# Designing a minibinder for a basic surface of TonB

How does a small protein grip a surface crowded with arginine and lysine? These side chains are long, flexible and comfortable in water, so a partner must repay the cost of ordering and desolvating them. Our target, the energy transducer TonB from an uncultured Tenacibaculum species, poses this problem.

Target sequence: MKKAFLLLLLTGIGVIGYSQNDTINTSSEIVKVERPPVHRRCRKFKTAEEIGSCLNKQVKKHFNRAFYIDYDCVVKKHVFDAKKNKKIFKCIPLDAGKYVVYIQFKINKEGHIKNVTVKNAPHIAVEREAIRVIKRIRKMKEPAQISGIPVEVGYTLPFTITVEE

Starting 90-residue minibinder: MSFEDSKVVSVKTDDGVYHFNLPPAEELDDDDILYDEKDGKEHYVVEEFDNDDYVTFFVFNIETLELLGNIALKDDDEDEELKKFVESLQ

Folding the sequences together gives this model.
Amino acid sequence: MKKAFLLLLLTGIGVIGYSQNDTINTSSEIVKVERPPVHRRCRKFKTAEEIGSCLNKQVKKHFNRAFYIDYDCVVKKHVFDAKKNKKIFKCIPLDAGKYVVYIQFKINKEGHIKNVTVKNAPHIAVEREAIRVIKRIRKMKEPAQISGIPVEVGYTLPFTITVEE
Amino acid sequence: MSFEDSKVVSVKTDDGVYHFNLPPAEELDDDDILYDEKDGKEHYVVEEFDNDDYVTFFVFNIETLELLGNIALKDDDEDEELKKFVESLQ
């Protein structure tokens, strides 16, 4: 059985906007949120820095806990075994290598995860599992805010998969 | 176990099979541990958002990582209901 090592890096992207039309930054300024989304586990914190750091921790923890791929069998093929005169299955593993995968998502004005996309997935199974896991992050207790007004924010979560031969 | 020392725990529910990568007890996040005052035991709790209104909580024995039970609760002021459920598990 191949062993895989999962390395998760969460990078907060500082590009913030009210909507996609409102957030087109063709000039010099990036709008920053005054208050980031508040995860339920992060309600005890008061500063934007603590709340944002706690959110990153909770997203990483959830992903590491819930993301599951059997790298020895990303595809099951059913084949006929002539020696046994019956159908068997063969597992197709993910090729050995180091893969850096990027998950992008938004937290909308209601605190819900939306618009989950994946870049550089080495296989569709990895993409589907990453999307499934991120979509199951609990709704934020509070959305991101600027001067008390809910705003949508975007995030990128990079993670690394290492498959050994 | 690998470098990460996590154990895969598989849970079968009516909705399908869940797989959780659970670290050993000494590496569990304190934020996910509920203390049951009646029996003095600690329980490890994992949440999964199911839909707009409900969250499923999986409650594990903190030492063995055996599933003790699960419950779906409304995603609104559920802390007291979760505590009652955990207390009912032993």
């Amino acid at each position: 059985m191949k062993k895989a090592f999962l390395l998760l890096l969460l990078t907060g992207i500082g590009v913030i906007g009210y909507s996609q039309n409102d957030t087109i930054n063709t000039s010099s300024e990036i709008v920053k949120v005054e208050r980031p989304p508040v995860h339920r586990r992060c309600r005890k914190f008061k500063t934007a820095e603590e709340i944002g750091s706690c959110l990153n921790k909770q997203v990483k923890k959830h992903f590491n806990r819930a993301f599951y791929i059997d790298y020895d069998c990303v595809v099951k093929k059913h084949v006929f075994d002539a020696k046994k005169n019956k159908k068997i299955f063969k597992c197709i593993p993910l090729d050995a290598g180091k893969y850096v995968v990027y998950i992008q998502f938004k937290i909308n004005k209601e605190g819900h995860i939306k618009n989950v996309t994946v870049k550089n997935a080495p296989h569709i199974a990895v993409e589907r599992e990453a999307i499934r896991v991120i979509k199951r992050i609990r709704k934020m207790k509070e959305p991101a805010q600027i001067s008390g007004i809910p705003v949508e924010v975007g995030y990128t979560l990079p993670f690394t998969i290492t498959v050994e031969e | 176990m690998s470098f990460e020392d996590s154990k895969v725990v598989s849970v079968k529910t009516d909705d399908g099979v869940y797989h959780f990568n659970l670290p050993p007890a000494e590496e569990l996040d304190d934020d996910d541990i509920l203390y049951d005052e009646k029996d003095g035991k600690e329980h490890y709790v994992v949440e999964e958002f199911d839909n707009d209104d409900y969250v499923t909580f999986f409650v594990f024995n903190i030492e063995t990582l055996e599933l003790l039970g699960n419950i779906a609760l409304k995603d609104d002021d559920e802390d007291e209901e979760l505590k009652k459920f955990v207390e009912s598990l032993q």

Every structure and outcome here reflects a computer model's picture of the interface, not a laboratory measurement. Each variant is built on the best design so far and compared with it.

## Variant 1

What follows from the loop mutation F3L with K41S and F49D in the binder's strand 4? The set is computed to be unfavorable. Of these positions, only 49 steadily contacts TonB. Aspartate keeps phenylalanine's backbone hydrogen bond to target R136 and still lies against R136 and R138, so the contacts leave the result unexplained.

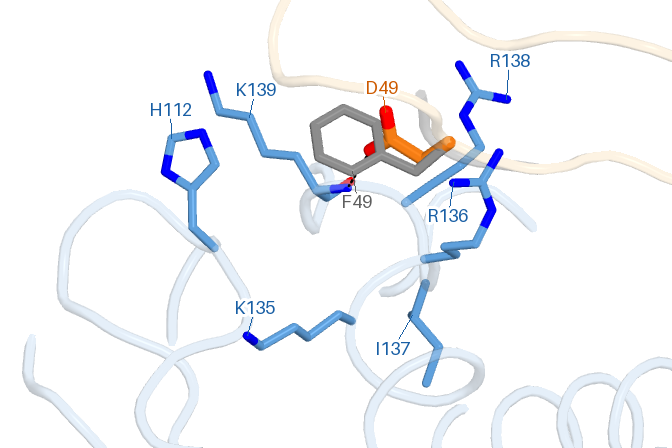
F49D beside target R136 and R138, with the old side chain gray, the new one orange and target residues blue. Dashes in these pictures mark polar contacts in a single prediction; the description keeps to bonds found in a majority of the models.

## Variant 2

How about L22E in strand 2, with E47Q and F49H in strand 4? This is computed to be strongly unfavorable, and the binder cannot be placed reliably. Previously, L22 rested against target R65, E47 paired with R41 and R138, and F49 bonded to R136's backbone. Disturbing both strands may remove too much support.

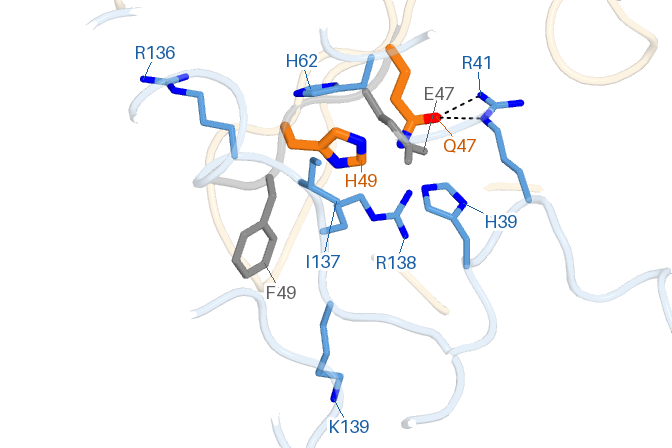
F49H and E47Q near target R41, R136 and R138.

## Variant 3

What if N21Y in strand 2 joins the loop mutation D31A? The pair is computed to be very unfavorable, leaving no dependable binding arrangement. N21 had hydrogen-bonded to the target backbone at N64, R65 and F67, where tyrosine may be too bulky. Alanine cannot reproduce D31's salt bridges to target K44 and K57.

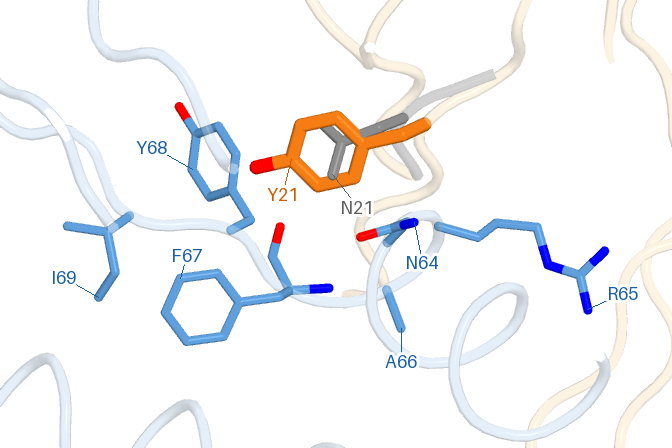
N21Y, overlaid on the earlier pose, near target N64, R65 and F67.

## Variant 4

Does acid length matter, as in E47D in strand 4 and D52E in a loop? Together they are computed to be favorable, and both carry forward. The shorter D47 keeps target R41 but releases R138, which binder F57 and D79 now engage. E52 has no stable contact, so this rearrangement may explain the gain, though neither mutation is tested alone.

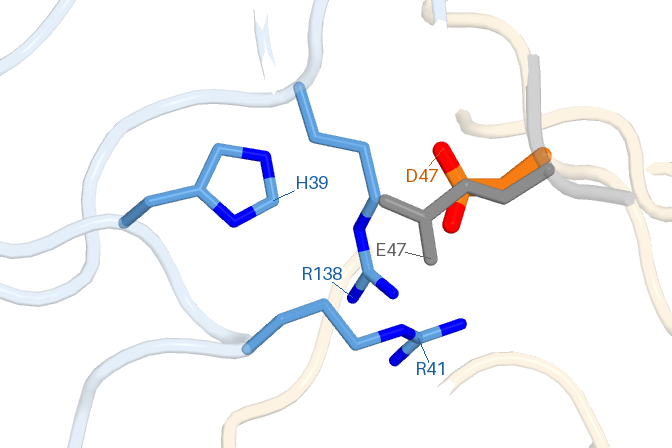
E47D with target R41 and R138.

## Variant 5

What do D47N and F49E in strand 4 do alongside the loop mutation D79V? They are computed to be strongly unfavorable. The binder shifts, and position 47's salt bridge to target R41 becomes a hydrogen bond. E49 loses the backbone bond to target R136, while valine gives up D79's pairing with R40 and R138.

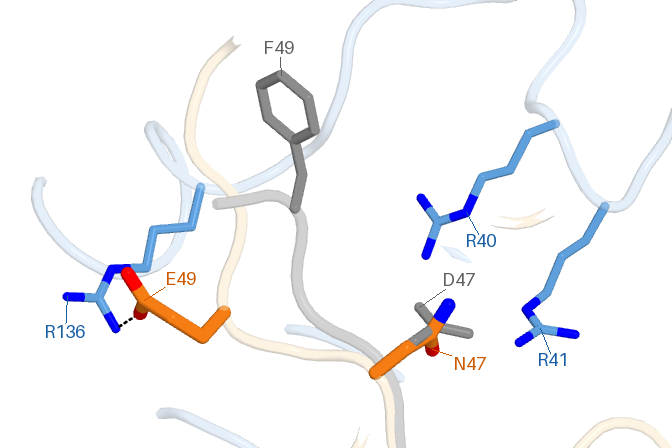
F49E and D47N near target R40, R41 and R136, with the old binder overlaid on the new pose.

## Variant 6

How do the loop mutations D32E and E78S fare with F57L in strand 5? The result is computed to be highly unfavorable. D32 had bridged target R41, K61 and R65, whereas glutamate keeps only the R65 salt bridge, suggesting that reach matters. L57 also loses target R138, and S78 loses R43.

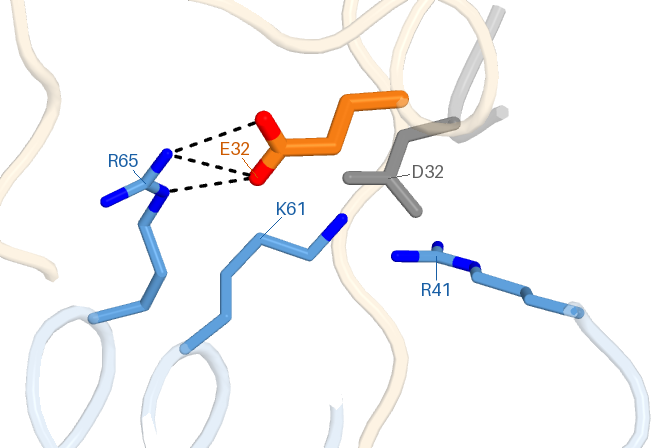
D32E among target R41, K61 and R65.

## Variant 7

What happens when strand 4 takes D47P and F49D? This variant is computed to be very unfavorable. In a shifted pose, D49 pairs with target R138, but its backbone bond to R136 disappears, as does position 47's bridge to R41. Proline, lacking a backbone NH, may distort the strand.

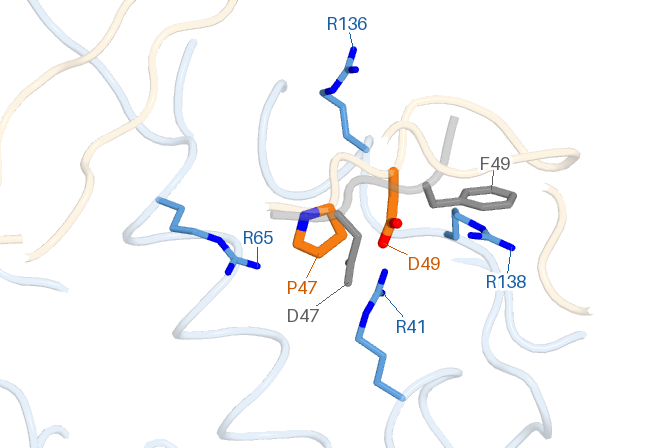
F49D and D47P near target R65, R136 and R138, with the old binder overlaid on the new pose.

## Variant 8

And F49Q in strand 4, with the loop mutations F3D and D5N? The combination is computed to be favorable, and all three carry forward. Glutamine preserves the backbone bond to target R136, lies against R138 and adds a hydrogen bond to K139's backbone. Binder D50 and E52 gain salt bridges to target R136 and K114, respectively. Positions 3 and 5 make no lasting contact, so Q49 is the likeliest contributor, though it is not isolated.

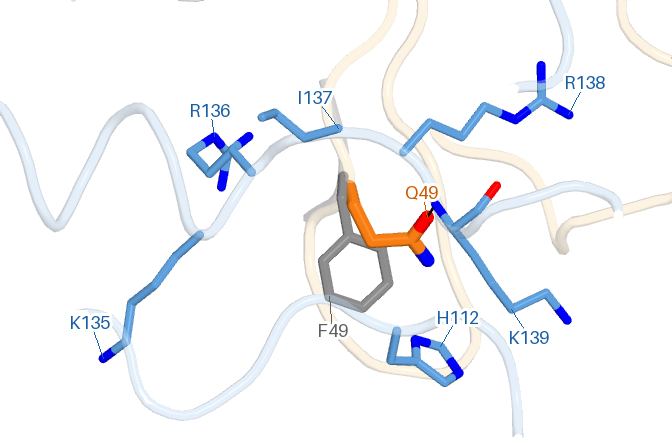
F49Q beside target R136, R138 and K139.

## Variant 9

What comes of Q49D in strand 4 with D32E and D79E in loops? These are computed to be strongly unfavorable. The binder moves, and D49 trades its backbone bond to target R136 for contacts with R40, I137 and R138. E32 again loses its bridges to target R41 and K61, and E79 disengages.

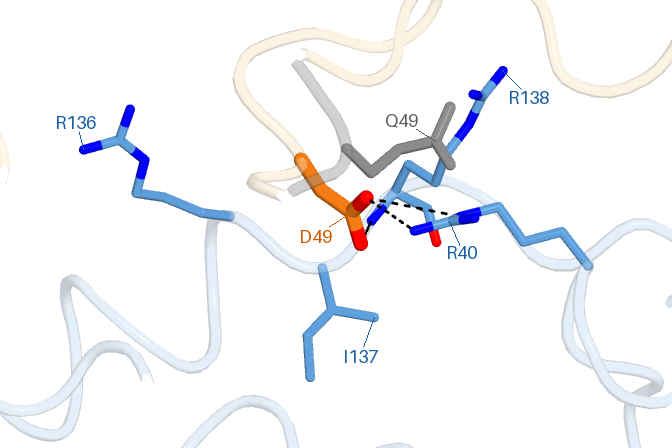
Q49D near target R40, I137 and R138, with the old binder overlaid on the new pose.

## Variant 10

What if Q49D comes with E4D in a loop and Y54E in strand 5? The trio is computed to be highly unfavorable. D49 reaches target R40 in a shifted pose, abandoning R136 and K139. Binder D4 has no stable contact, and E54 only grazes target R138. New salt bridges apparently cannot offset the disrupted arrangement.

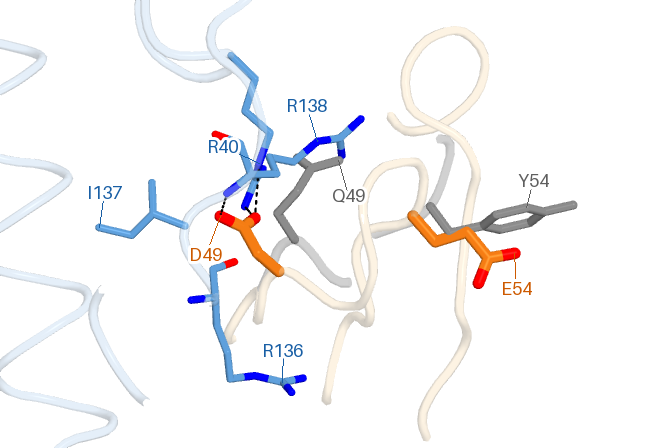
Q49D and Y54E near target R40 and R138, with the old binder overlaid on the new pose.

## Variant 11

How does Q49E in strand 4 fare with the loop mutations M1Q and E27Y? It is computed to be unfavorable in this company. Neither new loop residue engages TonB. E49 keeps the bonds to the backbone of target R136 and K139 and adds one to H112, but binder D50 loses its R136 salt bridge, perhaps because neighboring acids repel.

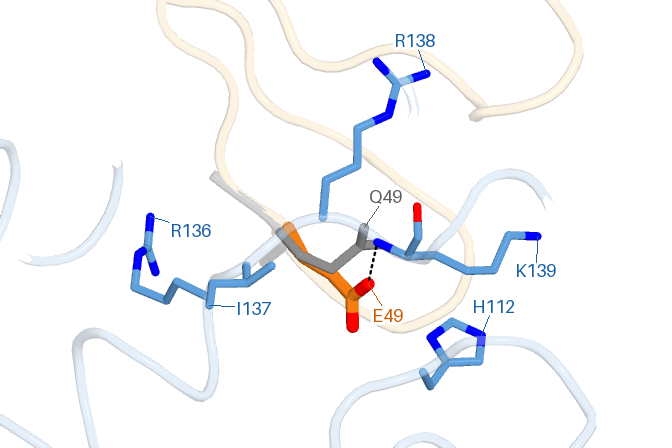
Q49E beside target H112, R136 and K139.

## Variant 12

What about Y18T in strand 2, D31N in a loop and E48K in strand 4? The outcome is computed to be very unfavorable. Lysine replaces E48's salt bridge to target R136 with a nearby like charge, which probably repels. N31 keeps its backbone bond to target R41 but loses K44, while T18 gives up only a marginal contact.

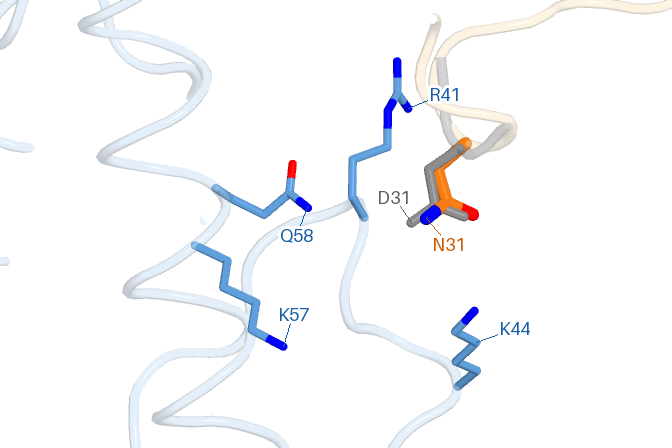
D31N near target R41, K44 and K57.

## Variant 13

Where do the loop mutations D32F and E52D lead? They are computed to be unfavorable. D52 retains the contacts with target H112 and K114. Phenylalanine leans on target R41 but cannot form D32's salt bridges to R41, K61 and R65, making it the more probable cause.

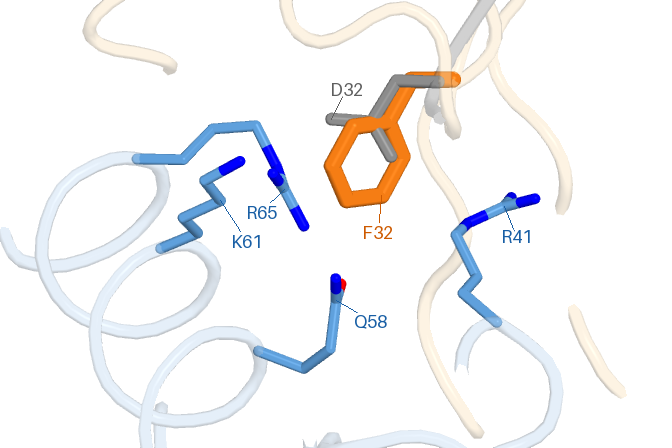
D32F among target R41, K61 and R65.

## Variant 14

What if D32F instead accompanies H19N and L22S in strand 2? This set is computed to be strongly unfavorable, with no trustworthy placement of the binder. H19 had rested against target Y68, and L22 against R65. Shrinking both may compound the loss of D32's charge.

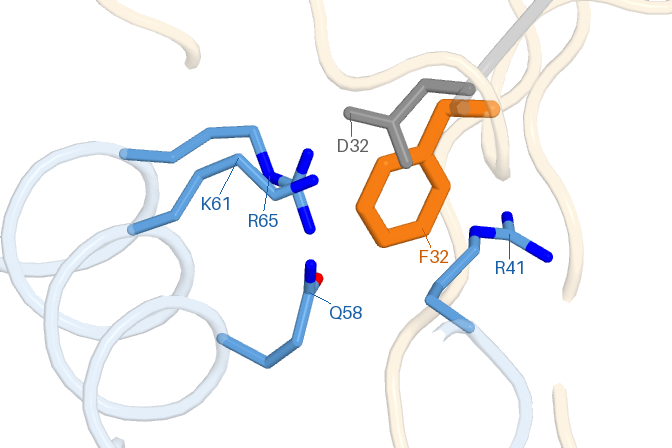
D32F, overlaid on the earlier pose, near target R41, K61 and R65.

## Variant 15

How does strand 2 respond to H19W and F20Q? The change is computed to be highly unfavorable. Tryptophan still meets target Y68, and glutamine replaces F20's packing against target R65 with a hydrogen bond. Binder D32 meanwhile loses its R65 salt bridge, suggesting that the contacts around this arginine depend on one another.

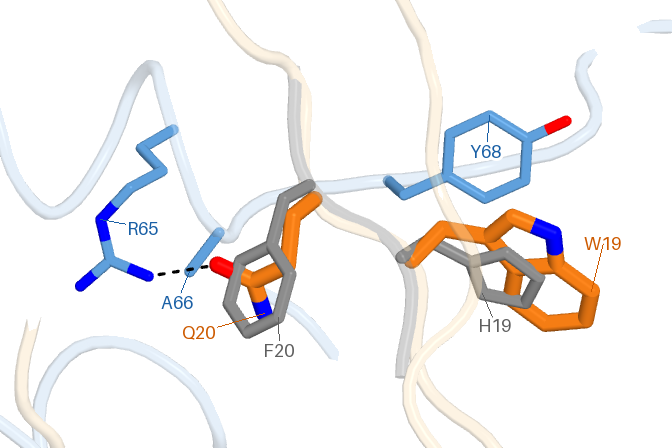
H19W and F20Q beside target R65 and Y68.

## Variant 16

What do D47N and E48P do to strand 4? They are computed to be very unfavorable. D47's salt bridges to target R41 and R138 vanish, along with E48's to R136. The binder shifts and strand 2 loses packing against target R65. Lost charge and a distorted backbone could both contribute.

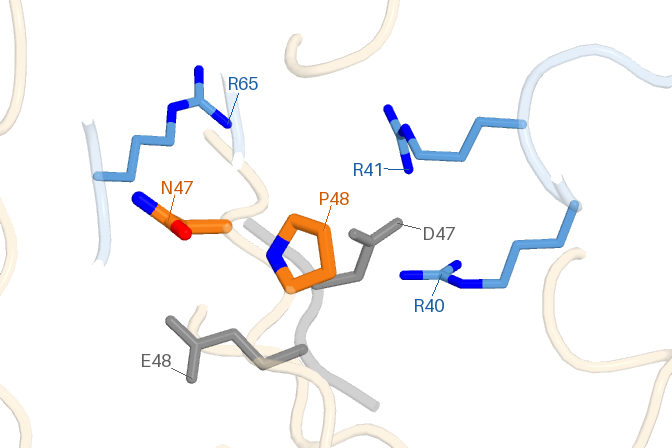
E48P and D47N near target R40, R41 and R65, with the old binder overlaid on the new pose.

## Variant 17

What should we expect from L22R in strand 2 and E78F in a loop? The pair is computed to be strongly unfavorable. Arginine loses leucine's contact with target R65, plausibly through charge repulsion. Position 78 stays peripheral, brushing target R138 instead of R40 and R43.

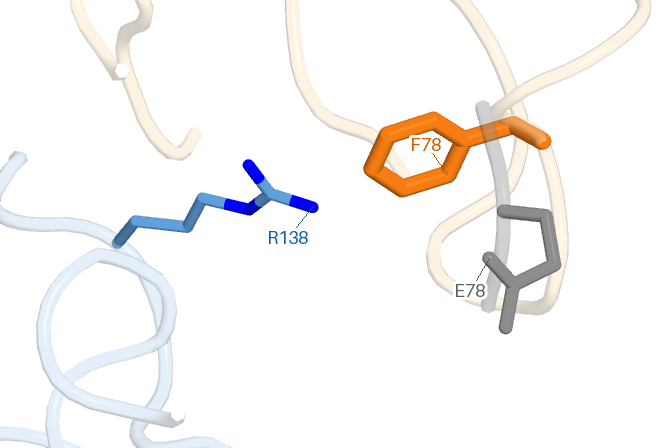
E78F near target R138, with the old binder overlaid on the new pose.

## Variant 18

How do N21E in strand 2 and Q49M in strand 4 fare? Together they are computed to be unfavorable. Both keep their backbone-to-backbone bonds, but E21 loses hydrogen bonds to target N64 and F67, and M49 loses the one to K139. Unlike an amide, neither side chain ordinarily donates a hydrogen bond, which may explain the decline.

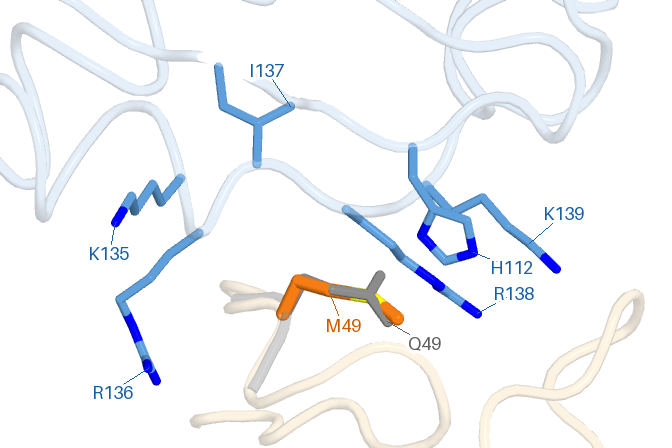
Q49M beside target R136, R138 and K139.

## What does this target want?

The overall best is variant 8, which carries F3D, D5N, E47D, F49Q and D52E and is computed to be far more favorable than the start.

Final sequence: MSDENSKVVSVKTDDGVYHFNLPPAEELDDDDILYDEKDGKEHYVVDEQDNEDYVTFFVFNIETLELLGNIALKDDDEDEELKKFVESLQ

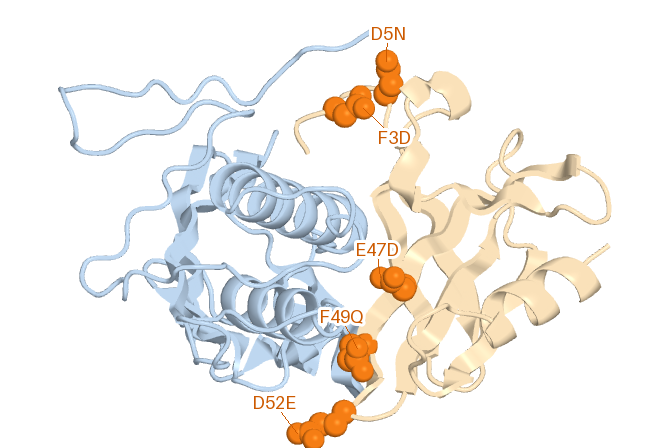
The final complex, with the target pale blue, the binder pale orange and side chains that differ from the start as orange spheres.

The predictions favor precisely placed acids on the binder: short aspartates at 32, facing target R41, K61 and R65, and at 47, facing R41 and R138. Binder D31, E48 and D79 supply further salt bridges. They also favor amides at binder positions 21 and 49, which hydrogen-bond to the target's backbone, and hydrophobic side chains at 20 and 22 against target R65.

They argue against acids at binder position 49, proline at 47 or 48, positive charge at 22 or 48, and a longer or aromatic residue at 32. Since the mutations come in groups, these preferences are inferences. Even on this positive surface, the predictions favor negative charge that leaves the backbone hydrogen bonds and packing intact.